Q: The target is the nitrile hydratase beta subunit from Enterobacterales.

Target sequence: MKPTSLKPGQRVVIAPEFGTEVERGTFIRRVPRYYGKPAYCIVRVDGYAGLHGEDDLGDTHYSDYAVSRRFQLEGKNNG

Starting minibinder sequence: SQAIRDAFRLVKIAFKHFKSALAILPDSAIKTLKNVDKLKTLFAQFEKAAKAGDEKQILRLSQQIPATMAKFVEEAEEAAHKVEKAHQ

Predicted complex (target, then binder):
Amino acid sequence: MKPTSLKPGQRVVIAPEFGTEVERGTFIRRVPRYYGKPAYCIVRVDGYAGLHGEDDLGDTHYSDYAVSRRFQLEGKNNG
Amino acid sequence: SQAIRDAFRLVKIAFKHFKSALAILPDSAIKTLKNVDKLKTLFAQFEKAAKAGDEKQILRLSQQIPATMAKFVEEAEEAAHKVEKAHQ
């Protein structure tokens, strides 16, 4: 999906790059490209919450490429 | 059981850092990193071991993955520094 189409608070399912386990999380925001640093998306991933203590929300960086190839909105279709 | 829980935590931390580091580097820098494919393989092996309940392999990989991550982090930090320097 297009990285710029995501809105804060949307739930996403992230296909694995390797292995078979999907990741689930909440899209926080996209950080645009800045002077030699590629754009990336911040996702609060459920499985990473608490890894570095109680205040760690699990925020993880994903490239625009990863979003375009592996992201889907959670819980759509099949009403 | 504590050793298995620690192994999962260590590998999760490593995996999160691996993905975040790759997300912030341009493709040209990523291609210079020697340990990317090795780490992808190790993470895939860990997932298989976890699904199979193979505790020996879980514990073995929980040692191998951090060792390989240390080399990867050094490479990634060097690559990131070179990218920033080139844009100054």

A: All binding outcomes here are computed from predicted structures, with nothing measured.

Q: What does F43Y+E47Y do to the starting binder?

A: The pair is predicted to destabilize the complex, so the start remains the parent sequence, on which the next step builds. In binder helix 3, F43 grazes target F18, while E47 rests on target G19 and hydrogen-bonds to the T20 backbone. The variant cannot be placed reliably, so neither tyrosine can be singled out.

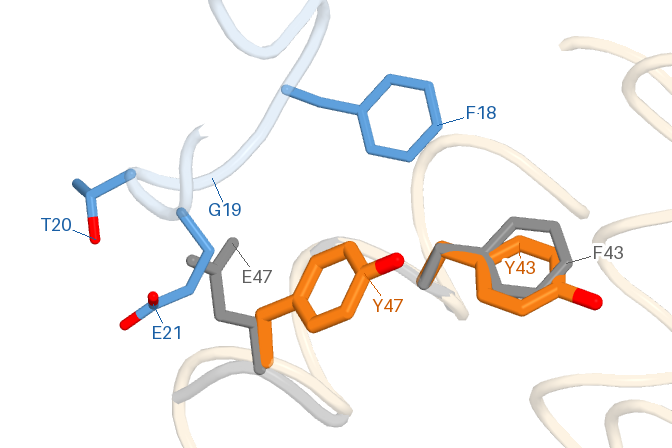
F43Y+E47Y overlaid on the earlier pose near target F18, G19, T20 and E21, with old side chains gray, new ones orange and target residues blue. Dashes in these pictures mark polar contacts in a single prediction; a bond that most other predictions lack is treated as absent in the text.

Q: What about F15Q+D27E?

A: This step is predicted to stabilize the complex and becomes the parent sequence. In binder helix 1, Q15 keeps phenylalanine's contact with target F18 and adds packing and a hydrogen bond to target Y48, although binder K19 loses its bond to target Y62. An amide plausibly suits the tyrosine hydroxyl. Binder position 27 has no consistent contact before or after, but the replacements are not tested separately.

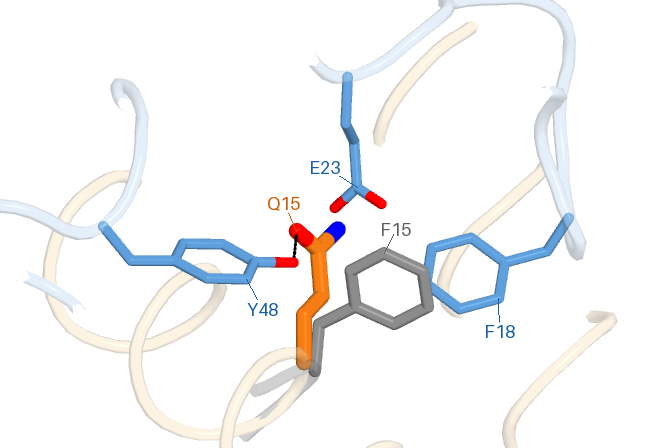
F15Q with target F18, E23 and Y48.

Q: How does R9M+L25E fare?

A: It is predicted to destabilize the complex greatly and is dropped. Binder R9 lies against target L51 and hydrogen-bonds to its backbone, which a methionine side chain cannot do. Binder loop residue L25 only brushes target P38. Without a dependable model of the variant, the cause stays open.

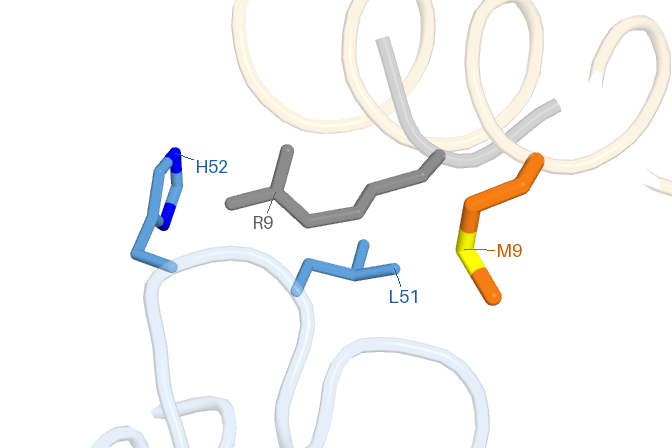
R9M beside target L51 and H52.

Q: And K16R?

A: Arginine is predicted to stabilize the complex and joins the parent sequence. Like lysine, it packs against target Y48, G58 and T60 and forms a salt bridge with D56. It also hydrogen-bonds to the target D59 backbone, as lysine does in the starting design but not in the immediate parent. Its broad guanidinium group may hold both partners more easily.

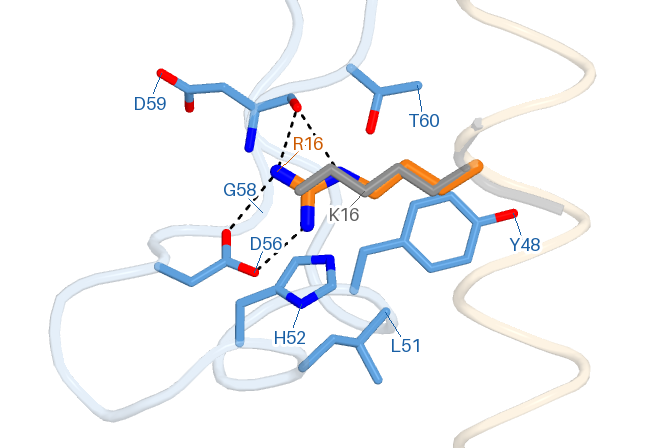
K16R among target Y48, D56, G58, D59 and T60.

Q: What happens with L25D+P26A?

A: The prediction is a destabilized complex, so the parent sequence stands. Both binder loop positions lose their light touch on target P38, and more distant contacts disappear, including binder H87 against target G36. Changing a hydrophobic residue and a rigid proline might alter how the loop positions the helices.

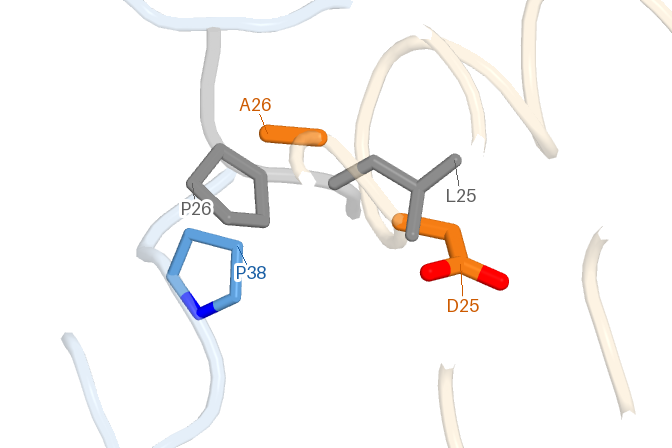
L25D+P26A near target P38.

Q: What does R16H do?

A: Histidine is predicted to destabilize the complex severely, and arginine stays. No reliable bound arrangement emerges. Shorter and mostly neutral, histidine probably cannot reproduce arginine's salt bridge to target D56 or its reach to the D59 backbone.

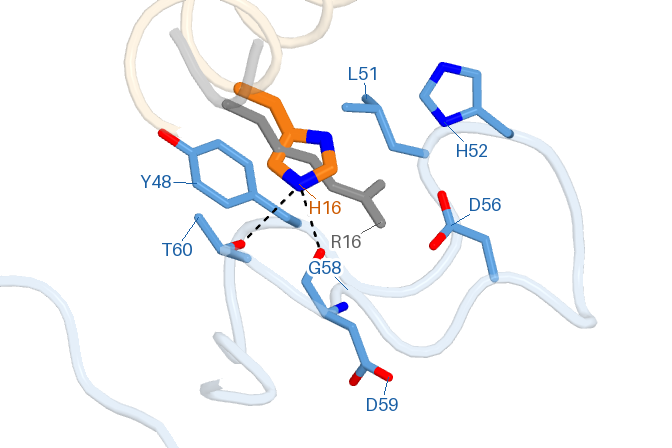
R16H with target Y48, D56, D59 and T60.

Q: How about Q15E?

A: This replacement is expected to destabilize the complex strongly and is discarded. Binder Q15 sits against target F18, whereas the variant has no trustworthy placement. Glutamate is nearly the same shape, so the likely problem is a negative charge beside aromatic rings, or the loss of the amide's hydrogen-bond donor.

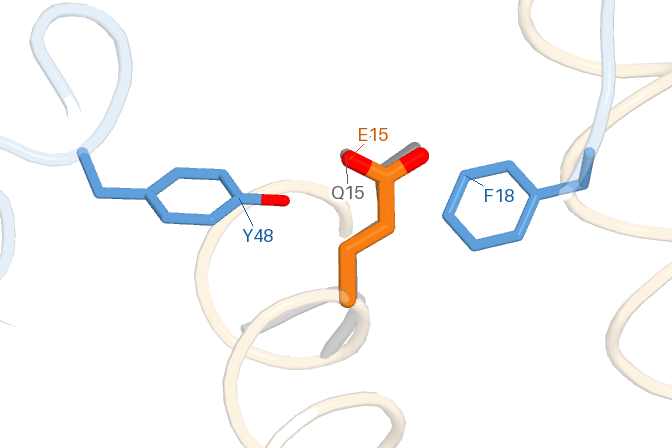
Q15E overlaid on the earlier pose beside target F18 and Y48.

Q: What comes of I24V+E27Y?

A: Predicted stability is about the same, and the parent sequence is retained. Valine at binder position 24 meets target Y40 just as isoleucine does, suggesting that a smaller branched side chain suffices. In helix 2, binder E27 touches target Y65 in this parent, while tyrosine does not. Elsewhere, binder E84 gains a salt bridge to target K37.

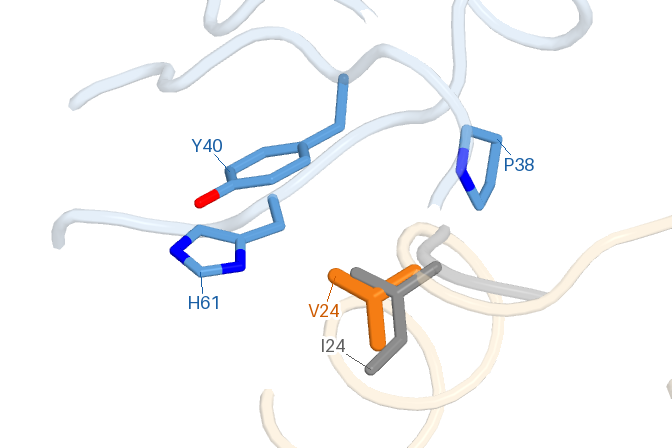
I24V near target P38, Y40 and H61.

Q: And I13L+K19M?

A: Together they are predicted to destabilize the complex sharply, so neither is kept. Binder position 13 still contacts target L51 and H52. Methionine at 19 keeps only the packing against target Y62, giving up lysine's salt bridge with E23, hydrogen bond to Y48 and contact with F18. That points to the missing charged tip, although I13L may contribute.

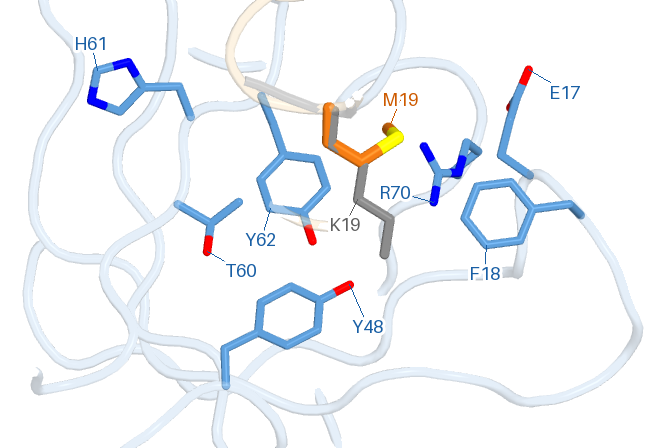
K19M among target F18, Y48, T60 and Y62.

Q: What is the result of S20N+A21S?

A: The pair is predicted to stabilize the complex and is carried forward. Binder N20, like serine, lies against target H61 and hydrogen-bonds to its backbone, while position 21 has no lasting target contact either way. Binder E84 gains a salt bridge to target K37, and binder A23 loses touch with target S63. These contacts do not clearly explain the gain.

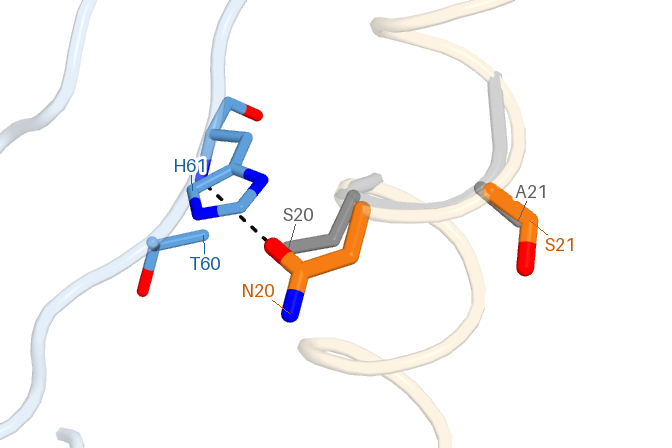
S20N+A21S beside target T60 and H61.

Q: How does R16N+F43W compare?

A: It is predicted to destabilize the complex substantially and is set aside. Binder N16 touches target Y48 and hydrogen-bonds to T60, but lacks arginine's links to D56 and D59. Binder position 43 contacts target F18 with either ring. Lost charge and reach at 16 would fit the histidine result, though this step does not isolate them.

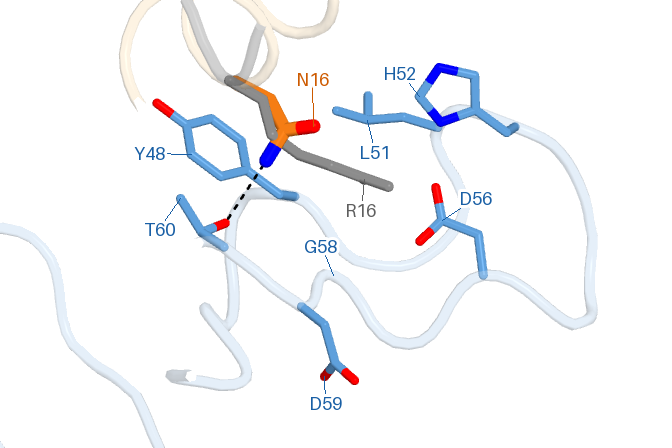
R16N with target Y48, D56, D59 and T60.

Q: What about A44K+V83L?

A: These replacements are predicted to destabilize the complex, leaving the parent sequence unchanged. Binder A44 just reaches target G19; lysine instead presses against target F18, and binder Q15 loses its hold on target Y48. In helix 4, V83L removes a faint contact with target G36. Crowding near target F18 is one possible cause.

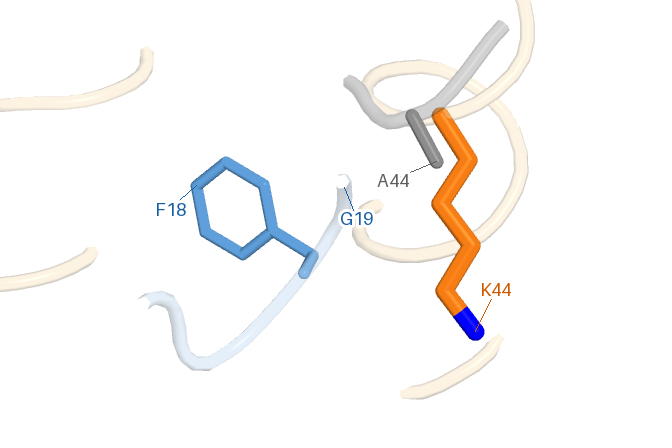
A44K beside target F18 and G19.

Q: What does E47K do?

A: A large destabilization of the complex is predicted, so glutamate stays. Binder E47 hydrogen-bonds to target T20 and to the backbone of T20 and E21. Its closeness to the negative target E21 might seem to favor lysine, yet lysine only skims target E17, and the binder shifts, losing contacts with target L51. Accepting hydrogen bonds from this loop apparently matters more than avoiding the like charge.

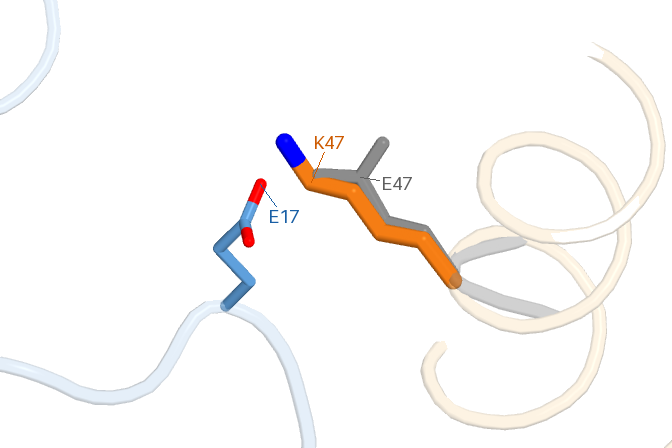
E47K near target E17, with the old binder overlaid on the new pose.

Q: And E84I?

A: It is predicted neither to stabilize nor to destabilize the complex appreciably, and the parent sequence stands. Binder E84 packs against target K37 and forms a salt bridge with it, while isoleucine makes no persistent contact. That ion pair seems to contribute little, perhaps because water competes for both charges.

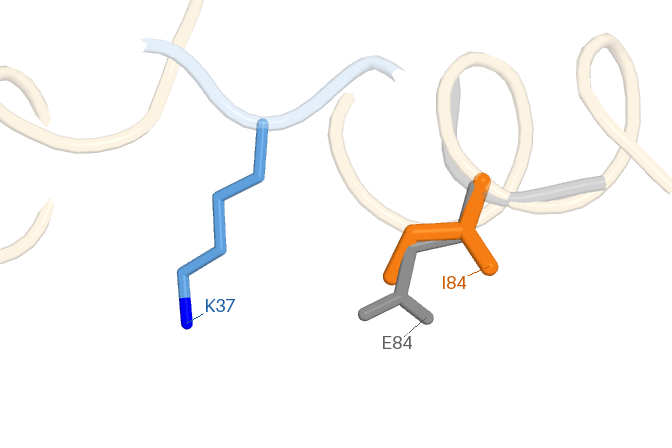
E84I beside target K37.

Q: How does Q15H+F43I turn out?

A: This step is predicted to destabilize the complex greatly and is not adopted. Both binder positions still touch target F18, but H15 lacks glutamine's packing and hydrogen bond with target Y48. A rigid ring may be unable to place its polar atoms as the amide does, although a cost from F43I cannot be excluded.

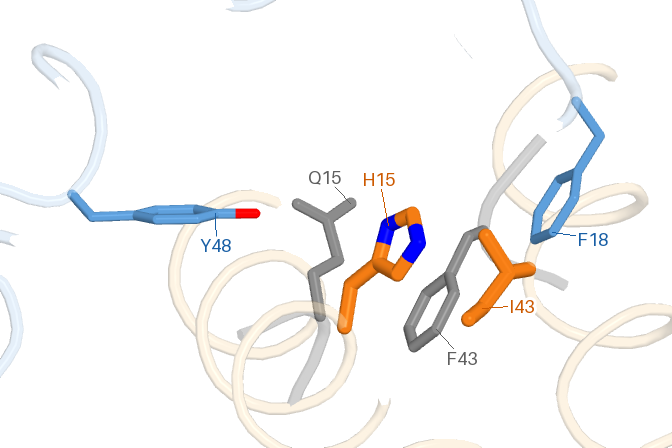
Q15H+F43I with target F18 and Y48.

Q: What happens with A44Q?

A: Glutamine is predicted to destabilize the complex, so alanine remains. As with lysine, a glancing contact with target G19 gives way to packing against F18, and binder Q15 loses its links to target Y48. Binder K19 also parts from target F18. Here the replacement acts alone, supporting the inference that a long side chain at 44 disturbs more useful contacts nearby.

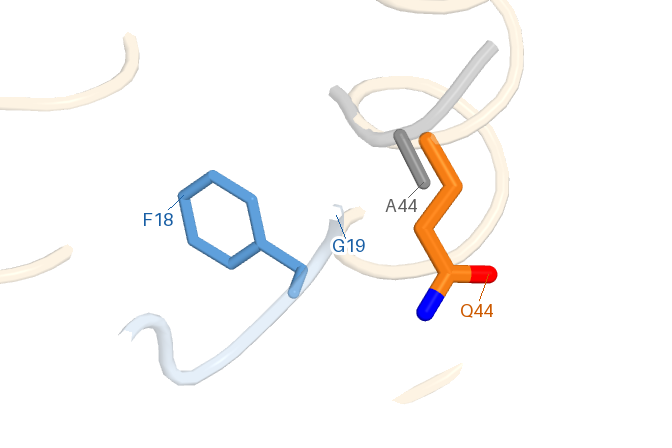
A44Q near target F18 and G19.

Q: What about K12Y+L25A?

A: The complex is predicted to be heavily destabilized, and both replacements are dropped. Binder K12 lies against target Y48 and L51, and binder L25 lightly touches target P38. Tyrosine might fit poorly where flexible lysine sits, or the loop might need leucine, but the variant's placement is too uncertain to tell.

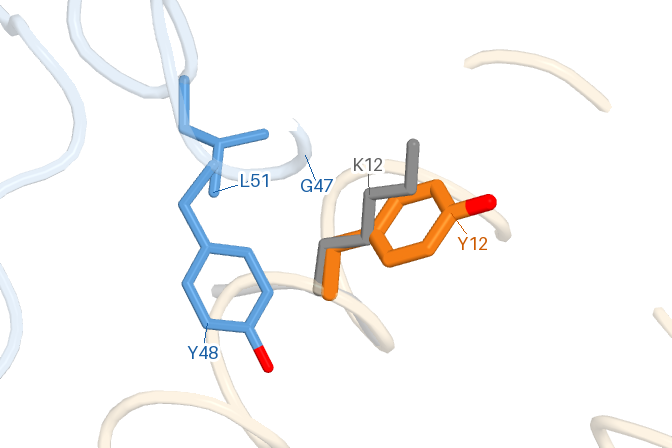
K12Y overlaid on the earlier pose near target G47, Y48 and L51.

Q: And Q15N+E84K?

A: The pair is predicted to destabilize the complex strongly and is not kept. Binder N15 retains contact with target F18 and the hydrogen bond to Y48, but no longer packs against Y48. Binder K84 loses the salt bridge to target K37. Since E84I loses that bridge with little effect, the shorter amide is suspect, though lysine could also repel target K37.

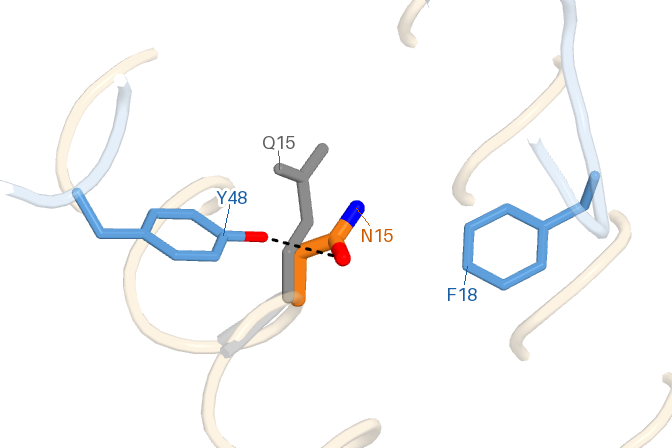
Q15N beside target F18 and Y48.

Q: Which design ranks best overall?

A: The one carrying F15Q+K16R+S20N+A21S+D27E, which is predicted to form a far more stable complex than the start, with a confidently modelled interface.

Its sequence: SQAIRDAFRLVKIAQRHFKNSLAILPESAIKTLKNVDKLKTLFAQFEKAAKAGDEKQILRLSQQIPATMAKFVEEAEEAAHKVEKAHQ

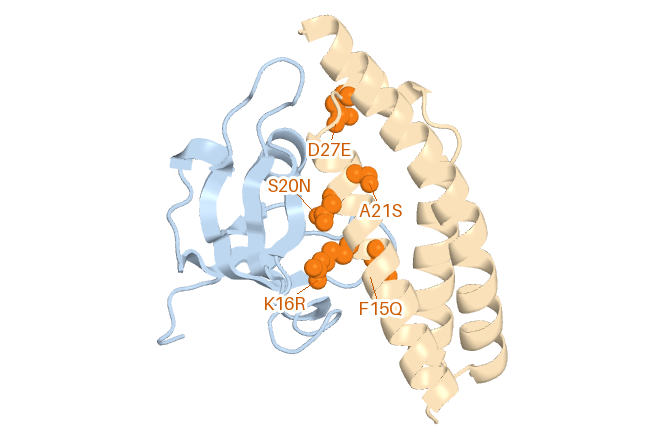
The whole final complex, with the target pale blue, the binder pale orange and side chains that differ from the start as orange spheres.

Q: What does this target want from a binder?

A: The predictions favor a binder helix 1 whose side chains both pack against the target and make polar bonds. That means glutamine at 15 against target F18 and Y48, arginine at 16 reaching target D56 and the D59 backbone, and probably lysine at 19 pairing with target E23 and Y48. Asparagine at 20 meets the target H61 backbone, though its benefit appears only together with serine at 21.

In binder helix 3, they favor glutamate at 47 to hydrogen-bond with the target loop at T20 and E21, and a small residue, alanine, at 44. Binder positions 24, 27 and 84 look more tolerant of the replacements I24V, E27Y and E84I.

On the binder, the predictions argue against a negative charge at 15, shorter neutral residues at 16, long side chains at 44 and a positive charge at 47. Histidine or asparagine at 15, methionine at 19 and changes to L25 or F43 also fare poorly, but only paired replacements support those cautions.